# A nanobody against the transcriptional regulator WhiB

The starting design is a nanobody (VHH) with no confident predicted position on its target, WhiB, so it has no contacts to rely on. All structures and binding outcomes here come from computation, and none is measured.

Target sequence: MEGWRASAACRNVDPDLFFPVGNGAPALIQAEEAKEICLRCPVREACLDWAMDDARQVTGVWGGLREDERRALKRRLKRRAVGSDRSGGAAAGDRSP

Starting nanobody: QVQLVESGGGSVQAGGSLRLSCAASGNTSSIENMGWFRQAPGKEREGVAALLLFFDRTYYADSVKGRFTVSLDNAKNTVYLQMNSLKPEDTALYYCAADVTLRGPNWSNPGQYDYWGQGTQVTVSA

Modelled complex:
């Protein structure tokens, strides 16, 4: 129940701000407002690590990133861990998750 | 896995007070939200109060605002519901619930909660 959460900058802000709905401009504007709070947060990196954990499927803005941005980051990190599988085709069998 | 055990229920006359306890055990560090719900005979289960741990926020149903208070004892992994100025319409089976997924402030939706206690009966006589 505790840990880095006690230091999070968003604790005194309306929680709804971090859960924009939809893909339109109002949602993106809301997400940018939420990101500004995250960028000033002393525990932003711990928050992002928490939100990036594969065991979780959190929605909303966490650690300075929207949900779609976290998904893109996960794909990029997965591609780097797997190596050059996309370029070779006949890989050496190195499918690490 | 989380287990929740409620206690503190009982019978009291209108105007009285009770304090319910919800002791959490197991993987308690995974808990993001705690809620109290109640169900009276012939009615649907309804949200009473909640504590959103990440946001350090409490929420109450309009029918209990000003009378009920939710609080947390981190050292004991126990959430309390202090119920004051009790009314006969507060008679119900009271449940504690825990959410291990942070899904925003939909505190009163039972479907948001992953773990449930077995309930403790509160009976308020006129």
């Amino acid at each position: 129940m505790e840990g880095w959460r006690a230091s999070a900058a968003c604790r005194n802000v309306d929680p709804d701000l971090f859960f924009p709905v939809g893909n339109g401009a109002p949602a993106l504007i809301q997400a940018e407002e939420a990101k500004e709070i995250c960028l000033r947060c002393p525990v932003r990196e711990a928050c992002l690590d928490w939100a990036m954990d594969d065991a979780r499927q959190v929605t909303g803005v966490w650690g300075g990133l929207r949900e779609d941005e976290r998904r893109a980051l996960k794909r990029r990190l997965k591609r780097r861990a797997v190596g050059s599988d996309r370029s070779g085709g006949a890989a050496a069998g190195d499918r690490s998750p | 896995q989380v287990q929740l055990v409620e206690s503190g229920g009982g019978s009291v006359q209108a105007g009285g007070s009770l304090r319910l306890s919800c002791a959490a055990s197991g993987n308690t560090s995974s808990i993001e939200n705690m809620g109290w719900f109640r169900q009276a005979p012939g009615k649907e289960r309804e949200g009473v109060a909640a504590l959103l741990l990440f946001f350090d926020r409490t929420y109450y149903a309009d029918s209990v605002k000003g009378r009920f208070t939710v609080s947390l004892d981190n050292a004991k992994n126990t959430v309390y519901l202090q119920m004051n100025s009790l009314k006969p319409e507060d008679t119900a089976l009271y449940y504690c619930a825990a959410d291990v997924t942070l899904r925003g402030p939909n505190w009163s939706n039972p479907g948001q909660y992953d773990y449930w206690g077995q309930g403790t009966q509160v009976t308020v006589s006129a």

Numbering runs sequentially along each chain rather than by an antibody scheme. Mutations are always in the nanobody, and each mutant is built on and compared with the reference, the best design so far.

## The CDR2 and CDR3 loops

The first mutant, D56N, removes a negative charge from CDR2, where D56 has no dependable contacts. Predicted binding is essentially unchanged. N56 only grazes target R11, and the starting design remains the reference.

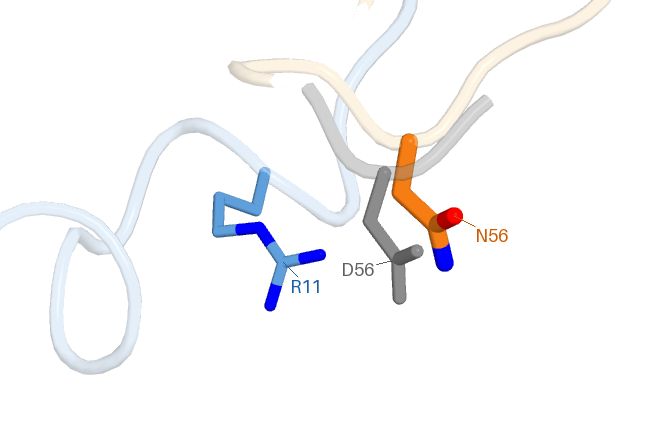
D56N near target R11, with the old side chain gray, the new one orange and target residues blue, as in all the close-ups. These views use one predicted model apiece and draw its polar contacts as dashes; only those that persist from model to model count as bonds in the text.

G104T puts a branched side chain into CDR3, replacing a glycine with no established partner. The mutation is computed to be neutral. The nanobody still lacks a settled pose, and G104 stays.

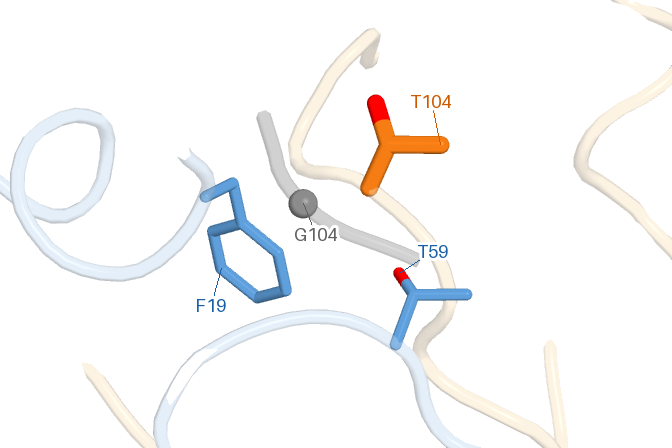
G104T with target F19 and T59.

F54L in CDR2 and L102M in CDR3 together exchange two hydrophobic residues, neither yet reliably placed on the target. The result is a large predicted gain, and this mutant becomes the reference. L54 lies against target W4, R5, C10 and W62, with a backbone hydrogen bond to target R11, while M102 rests on target F19 and W62. Both loops appear to find a greasy surface that suits their new shapes, though this mutant cannot apportion the credit.

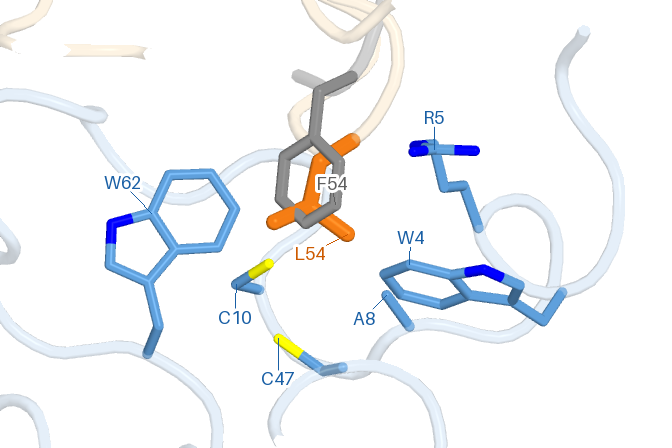
F54L among target W4, R5, A8, C10, C47 and W62.

F55W enlarges a CDR2 ring that touches target C10, P15, F18 and F19. This mutant is predicted to bind better and takes over as the reference. W55 keeps those neighbors and also meets target W62. The broader indole probably covers this nonpolar patch more fully.

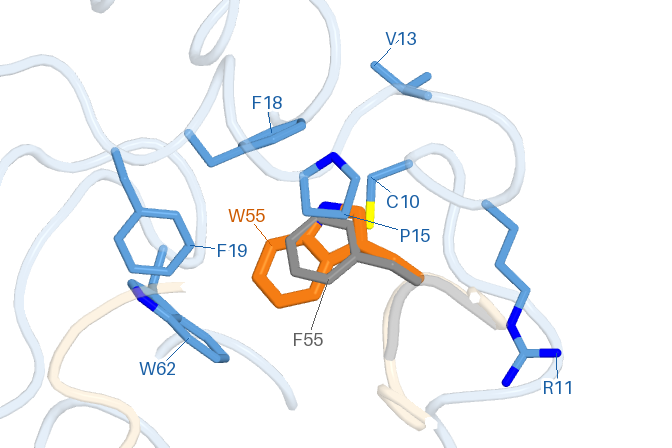
F55W with target C10, R11, V13, P15, F18, F19 and W62.

## Around target R5 and W62

S29D, L53I and R103K alter each of the CDRs. The old residues make backbone hydrogen bonds: S29 to target R5, L53 to target R11 and R103 to target T59. L53 also touches target M1. Predicted binding hardly moves, so the reference stands. D29 adds a salt bridge to target R5 and a backbone bond to target W50, I53 extends to target E2 and R5, and K103 keeps the T59 bond. Nanobody S30 and I31 lose their backbone bonds, which may offset the additions.

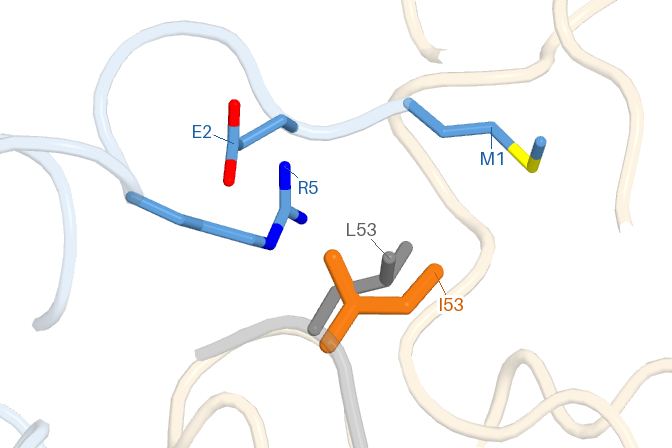
L53I beside target M1, E2 and R5.

M102L restores the original leucine where methionine contacts target F19 and W62. The reversal is computed to be strongly unfavorable and is dropped. No reliable pose remains. Methionine's longer, unbranched chain probably fits between the aromatic rings in a way leucine cannot match.

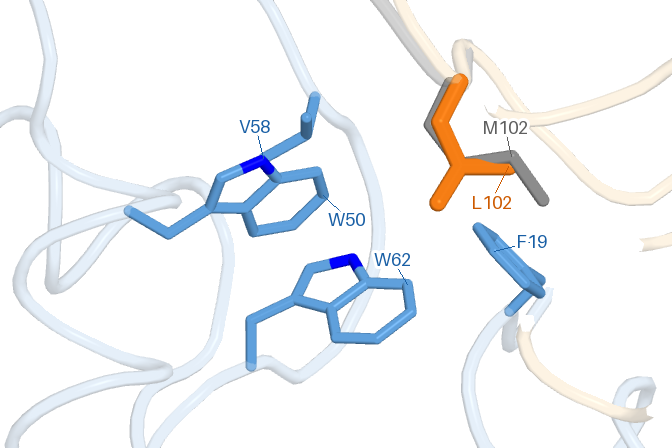
M102L with target F19, W50, V58 and W62.

E32D shortens a CDR1 residue that forms a salt bridge with target R5 and leans on target W50 and W62. It comes with L53I, at the leucine touching target M1 and R11. There is no clear predicted gain or loss, and the reference is kept. D32 preserves the glutamate's contacts and I53 again reaches target E2 and R5, while nanobody I31 loses its bond to R5. Conserving charge and hydrophobicity seems sufficient here.

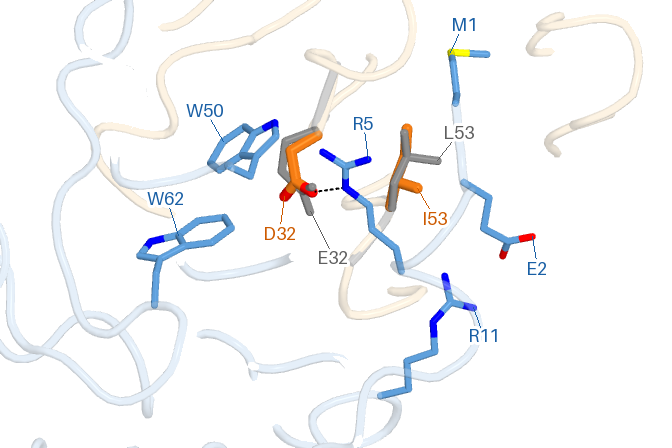
L53I and E32D with target M1, E2, R5, R11, W50 and W62.

L54F returns phenylalanine to the site where leucine sits against target W4, R5, C10 and W62. The mutant is predicted to bind much worse and is set aside. F54 gives up target W4 and W62, lying instead along target R5, A8, C10 and R11. Nanobody S29, S30 and I31 all lose backbone bonds. The ring seems too bulky for the site and may displace the nanobody. The two reversals show that this reference depends on both L54 and M102.

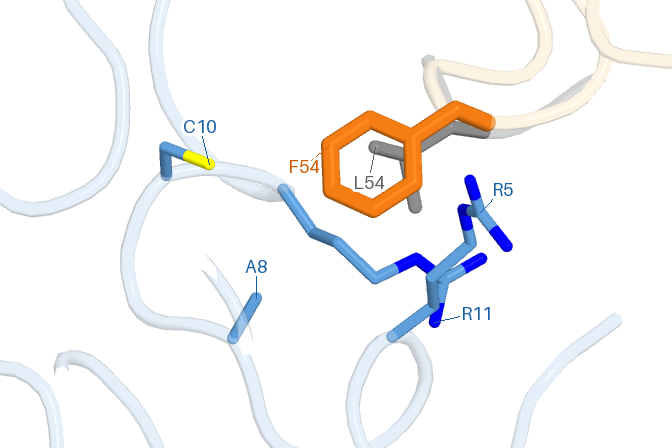
L54F with target R5, A8, C10 and R11, the old binder laid onto the new pose.

L54Y places a hydroxyl-bearing ring at that same site, alongside R103K at the residue bonded through the backbone to target T59. A large predicted loss follows, leaving the reference in place. The mutant has no dependable pose. Tyrosine is the likelier cause, since K103 was tolerated in an earlier combination and phenylalanine at 54 was not.

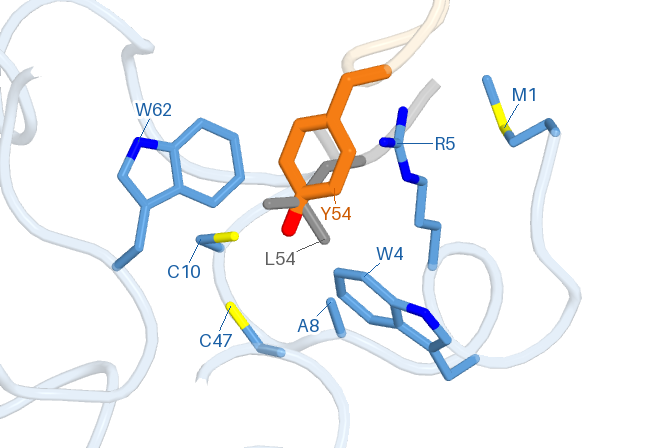
L54Y with target M1, W4, R5, A8, C10, C47 and W62.

## The target's N-terminus and its R56 loop

M34I, T101N and R103K come next. M34 in CDR1 touches target M1, T101 in CDR3 only brushes target W50, R56, Q57 and V58, and R103 has its backbone bond to target T59. The combination is computed to be favorable and becomes the reference. I34 and K103 keep the old contacts, while N101 settles against target R56 and hydrogen-bonds to the backbone of target Q57. An amide suits an exposed loop backbone and may explain the gain, but no mutant isolates it.

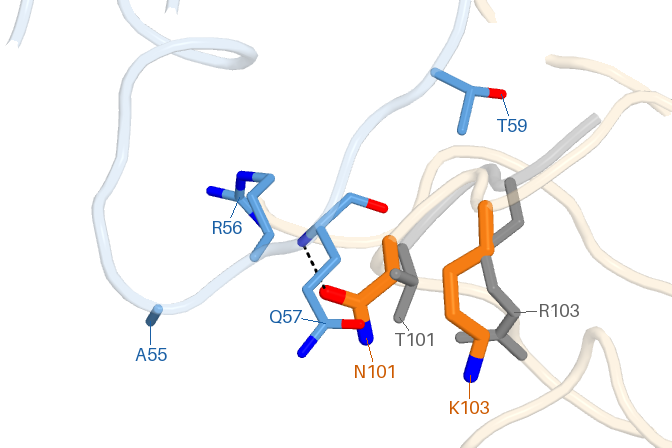
T101N and R103K with target A55, R56, Q57 and T59.

L53E introduces a charge where leucine covers target M1 and makes a backbone bond to target R11. Predicted binding is far worse, so L53 stays. E53 loses M1 and has only marginal contact with R11. Nanobody W55 picks up hydrogen bonds to the backbone of target C10 and V13, but S29, S30 and I31 lose contacts. A carboxylate is probably a poor partner for methionine's nonpolar side chain.

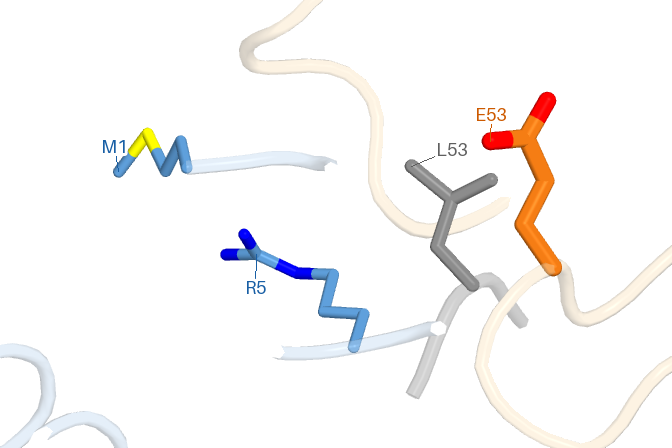
L53E beside target M1 and R5.

## The aromatic surface and its rim

L54M, W55F and K103R change the leucine beside target W4 and W62, the tryptophan over target P15, F18 and F19, and the lysine bonded to target T59. Together they bring a large predicted loss and are not kept. M54 retains leucine's packing and adds target W50, but loses the backbone bond to target R11. F55 keeps the tryptophan's neighbors and gains a backbone bond with target N12, and R103 still bonds to T59. These contacts do not explain so large a drop, though W55F undoes an earlier predicted gain.

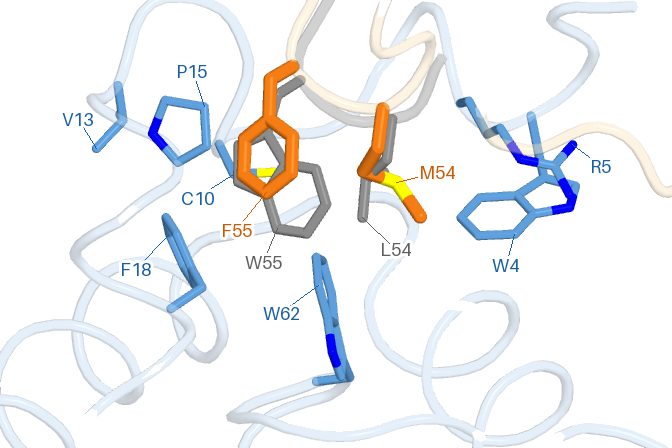
W55F and L54M with target W4, R5, C10, V13, P15, F18 and W62.

M102L is now paired with P105K in CDR3. In this reference, M102 touches target F19, W50 and W62 and shares a backbone bond with target T59, while P105 rests on F19. The pair is computed to be highly unfavorable, and the reference holds. L102 loses W50 but keeps the rest, and K105 adds a salt bridge to target D16. The result agrees with the earlier leucine substitution, although removing proline may also loosen the loop.

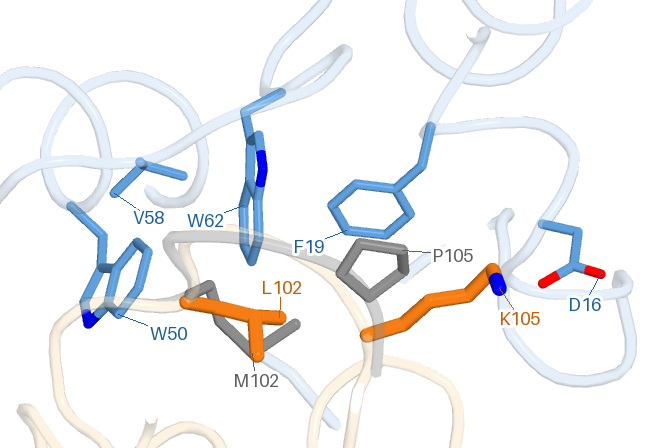
M102L and P105K with target D16, F19, W50, V58 and W62.

R57I replaces a CDR2 arginine lying on target P15, and N101E replaces the asparagine that contacts target R56 and Q57. This mutant is predicted to bind worse and is discarded. I57 adds contact with target N12. E101 still touches R56 but forms no salt bridge and loses the Q57 bond, plausibly because a carboxylate cannot donate a hydrogen bond. Nanobody S30, I31 and M102 also lose contacts, so the cause remains uncertain.

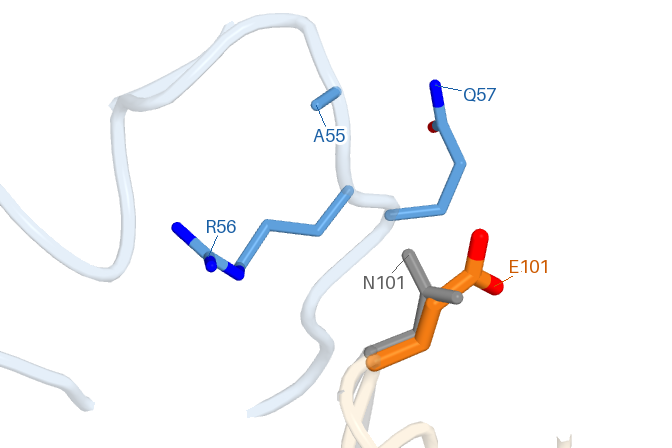
N101E with target A55, R56 and Q57.

## Where CDR1 and CDR2 meet the target

S30L, L54N and Y59S replace a serine with a backbone bond to target W50, the leucine against target W4 and W62, and a tyrosine that just skims target P15. The predicted loss is large, and none is carried forward. The model cannot place this mutant with confidence. A polar amide in leucine's hydrophobic site is a likely cause, though the other mutations may contribute.

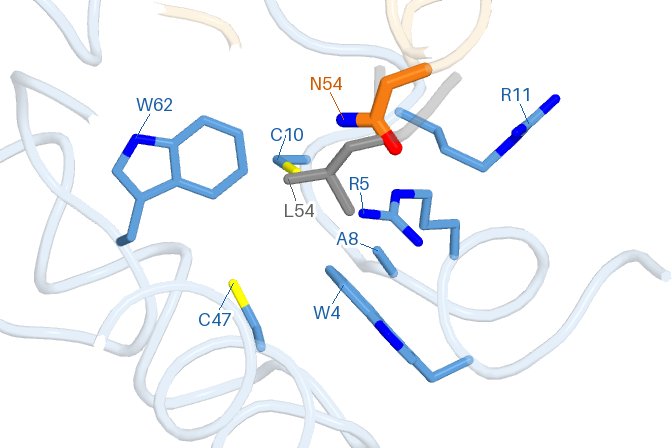
L54N with target W4, R5, A8, C10, R11, C47 and W62.

E32R reverses the charge that pairs with target R5, while L54Y again puts a ring in leucine's site beside target W4 and W62. The mutant is predicted to bind much worse, and the reference is unchanged. No stable placement emerges. R32 could repel R5, but the other L54Y mutant also lost its pose, so the cost of the charge reversal is unknown.

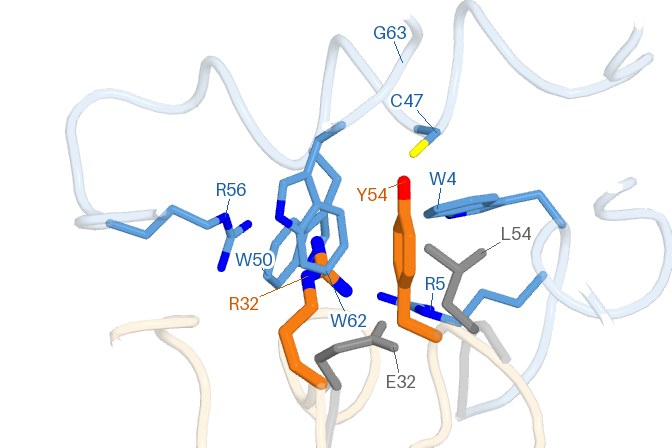
L54Y and E32R with target W4, R5, C47, W50, R56, W62 and G63, the mutant laid onto the earlier design's pose.

## The whole interface

The best design carries M34I, F54L, F55W, T101N, L102M and R103K. It has a confident modelled interface and is predicted to bind far better than the start. Besides the CDRs, framework residues A24, L72, N74 and N77 meet target M1 and E2.

Best design: QVQLVESGGGSVQAGGSLRLSCAASGNTSSIENIGWFRQAPGKEREGVAALLLLWDRTYYADSVKGRFTVSLDNAKNTVYLQMNSLKPEDTALYYCAADVNMKGPNWSNPGQYDYWGQGTQVTVSA

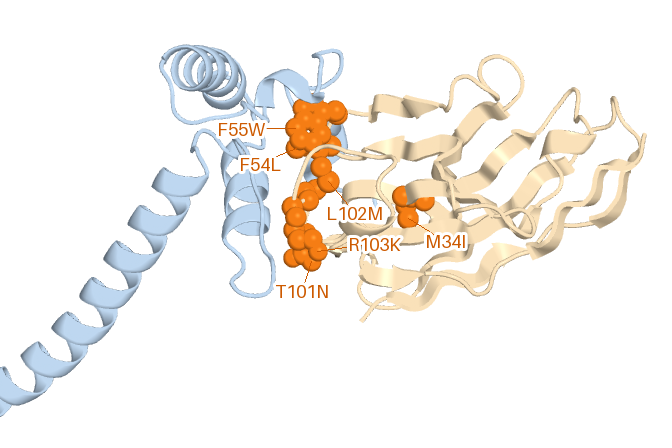
The final complex, with the target pale blue, the nanobody pale orange and side chains that differ from the start as orange spheres.

## What WhiB asks of a binder

The predictions favor closely fitted hydrophobic side chains around target W62. Nanobody positions 54, 55 and 102 have the clearest support: leucine at 54 beside target W4 and C10, tryptophan at 55 over target P15, F18 and F19, and methionine at 102 against target F19 and W50.

Around this core, the models favor leucine or isoleucine at 53 near target M1 and accept either acidic residue at 32 opposite target R5. Asparagine at 101 suits the backbone of target Q57, though its own contribution is untested. Position 103 bonds through the backbone with either lysine or arginine.

The predictions argue against aromatic rings at 54, leucine at 102 and a negative charge at 53. Methionine or asparagine at 54 and glutamate at 101 are also suspect, although they appear only in combinations. Mutants that add salt bridges at the rim show no predicted gain, and large predicted losses often come with a disturbed pose or lost CDR1 backbone bonds.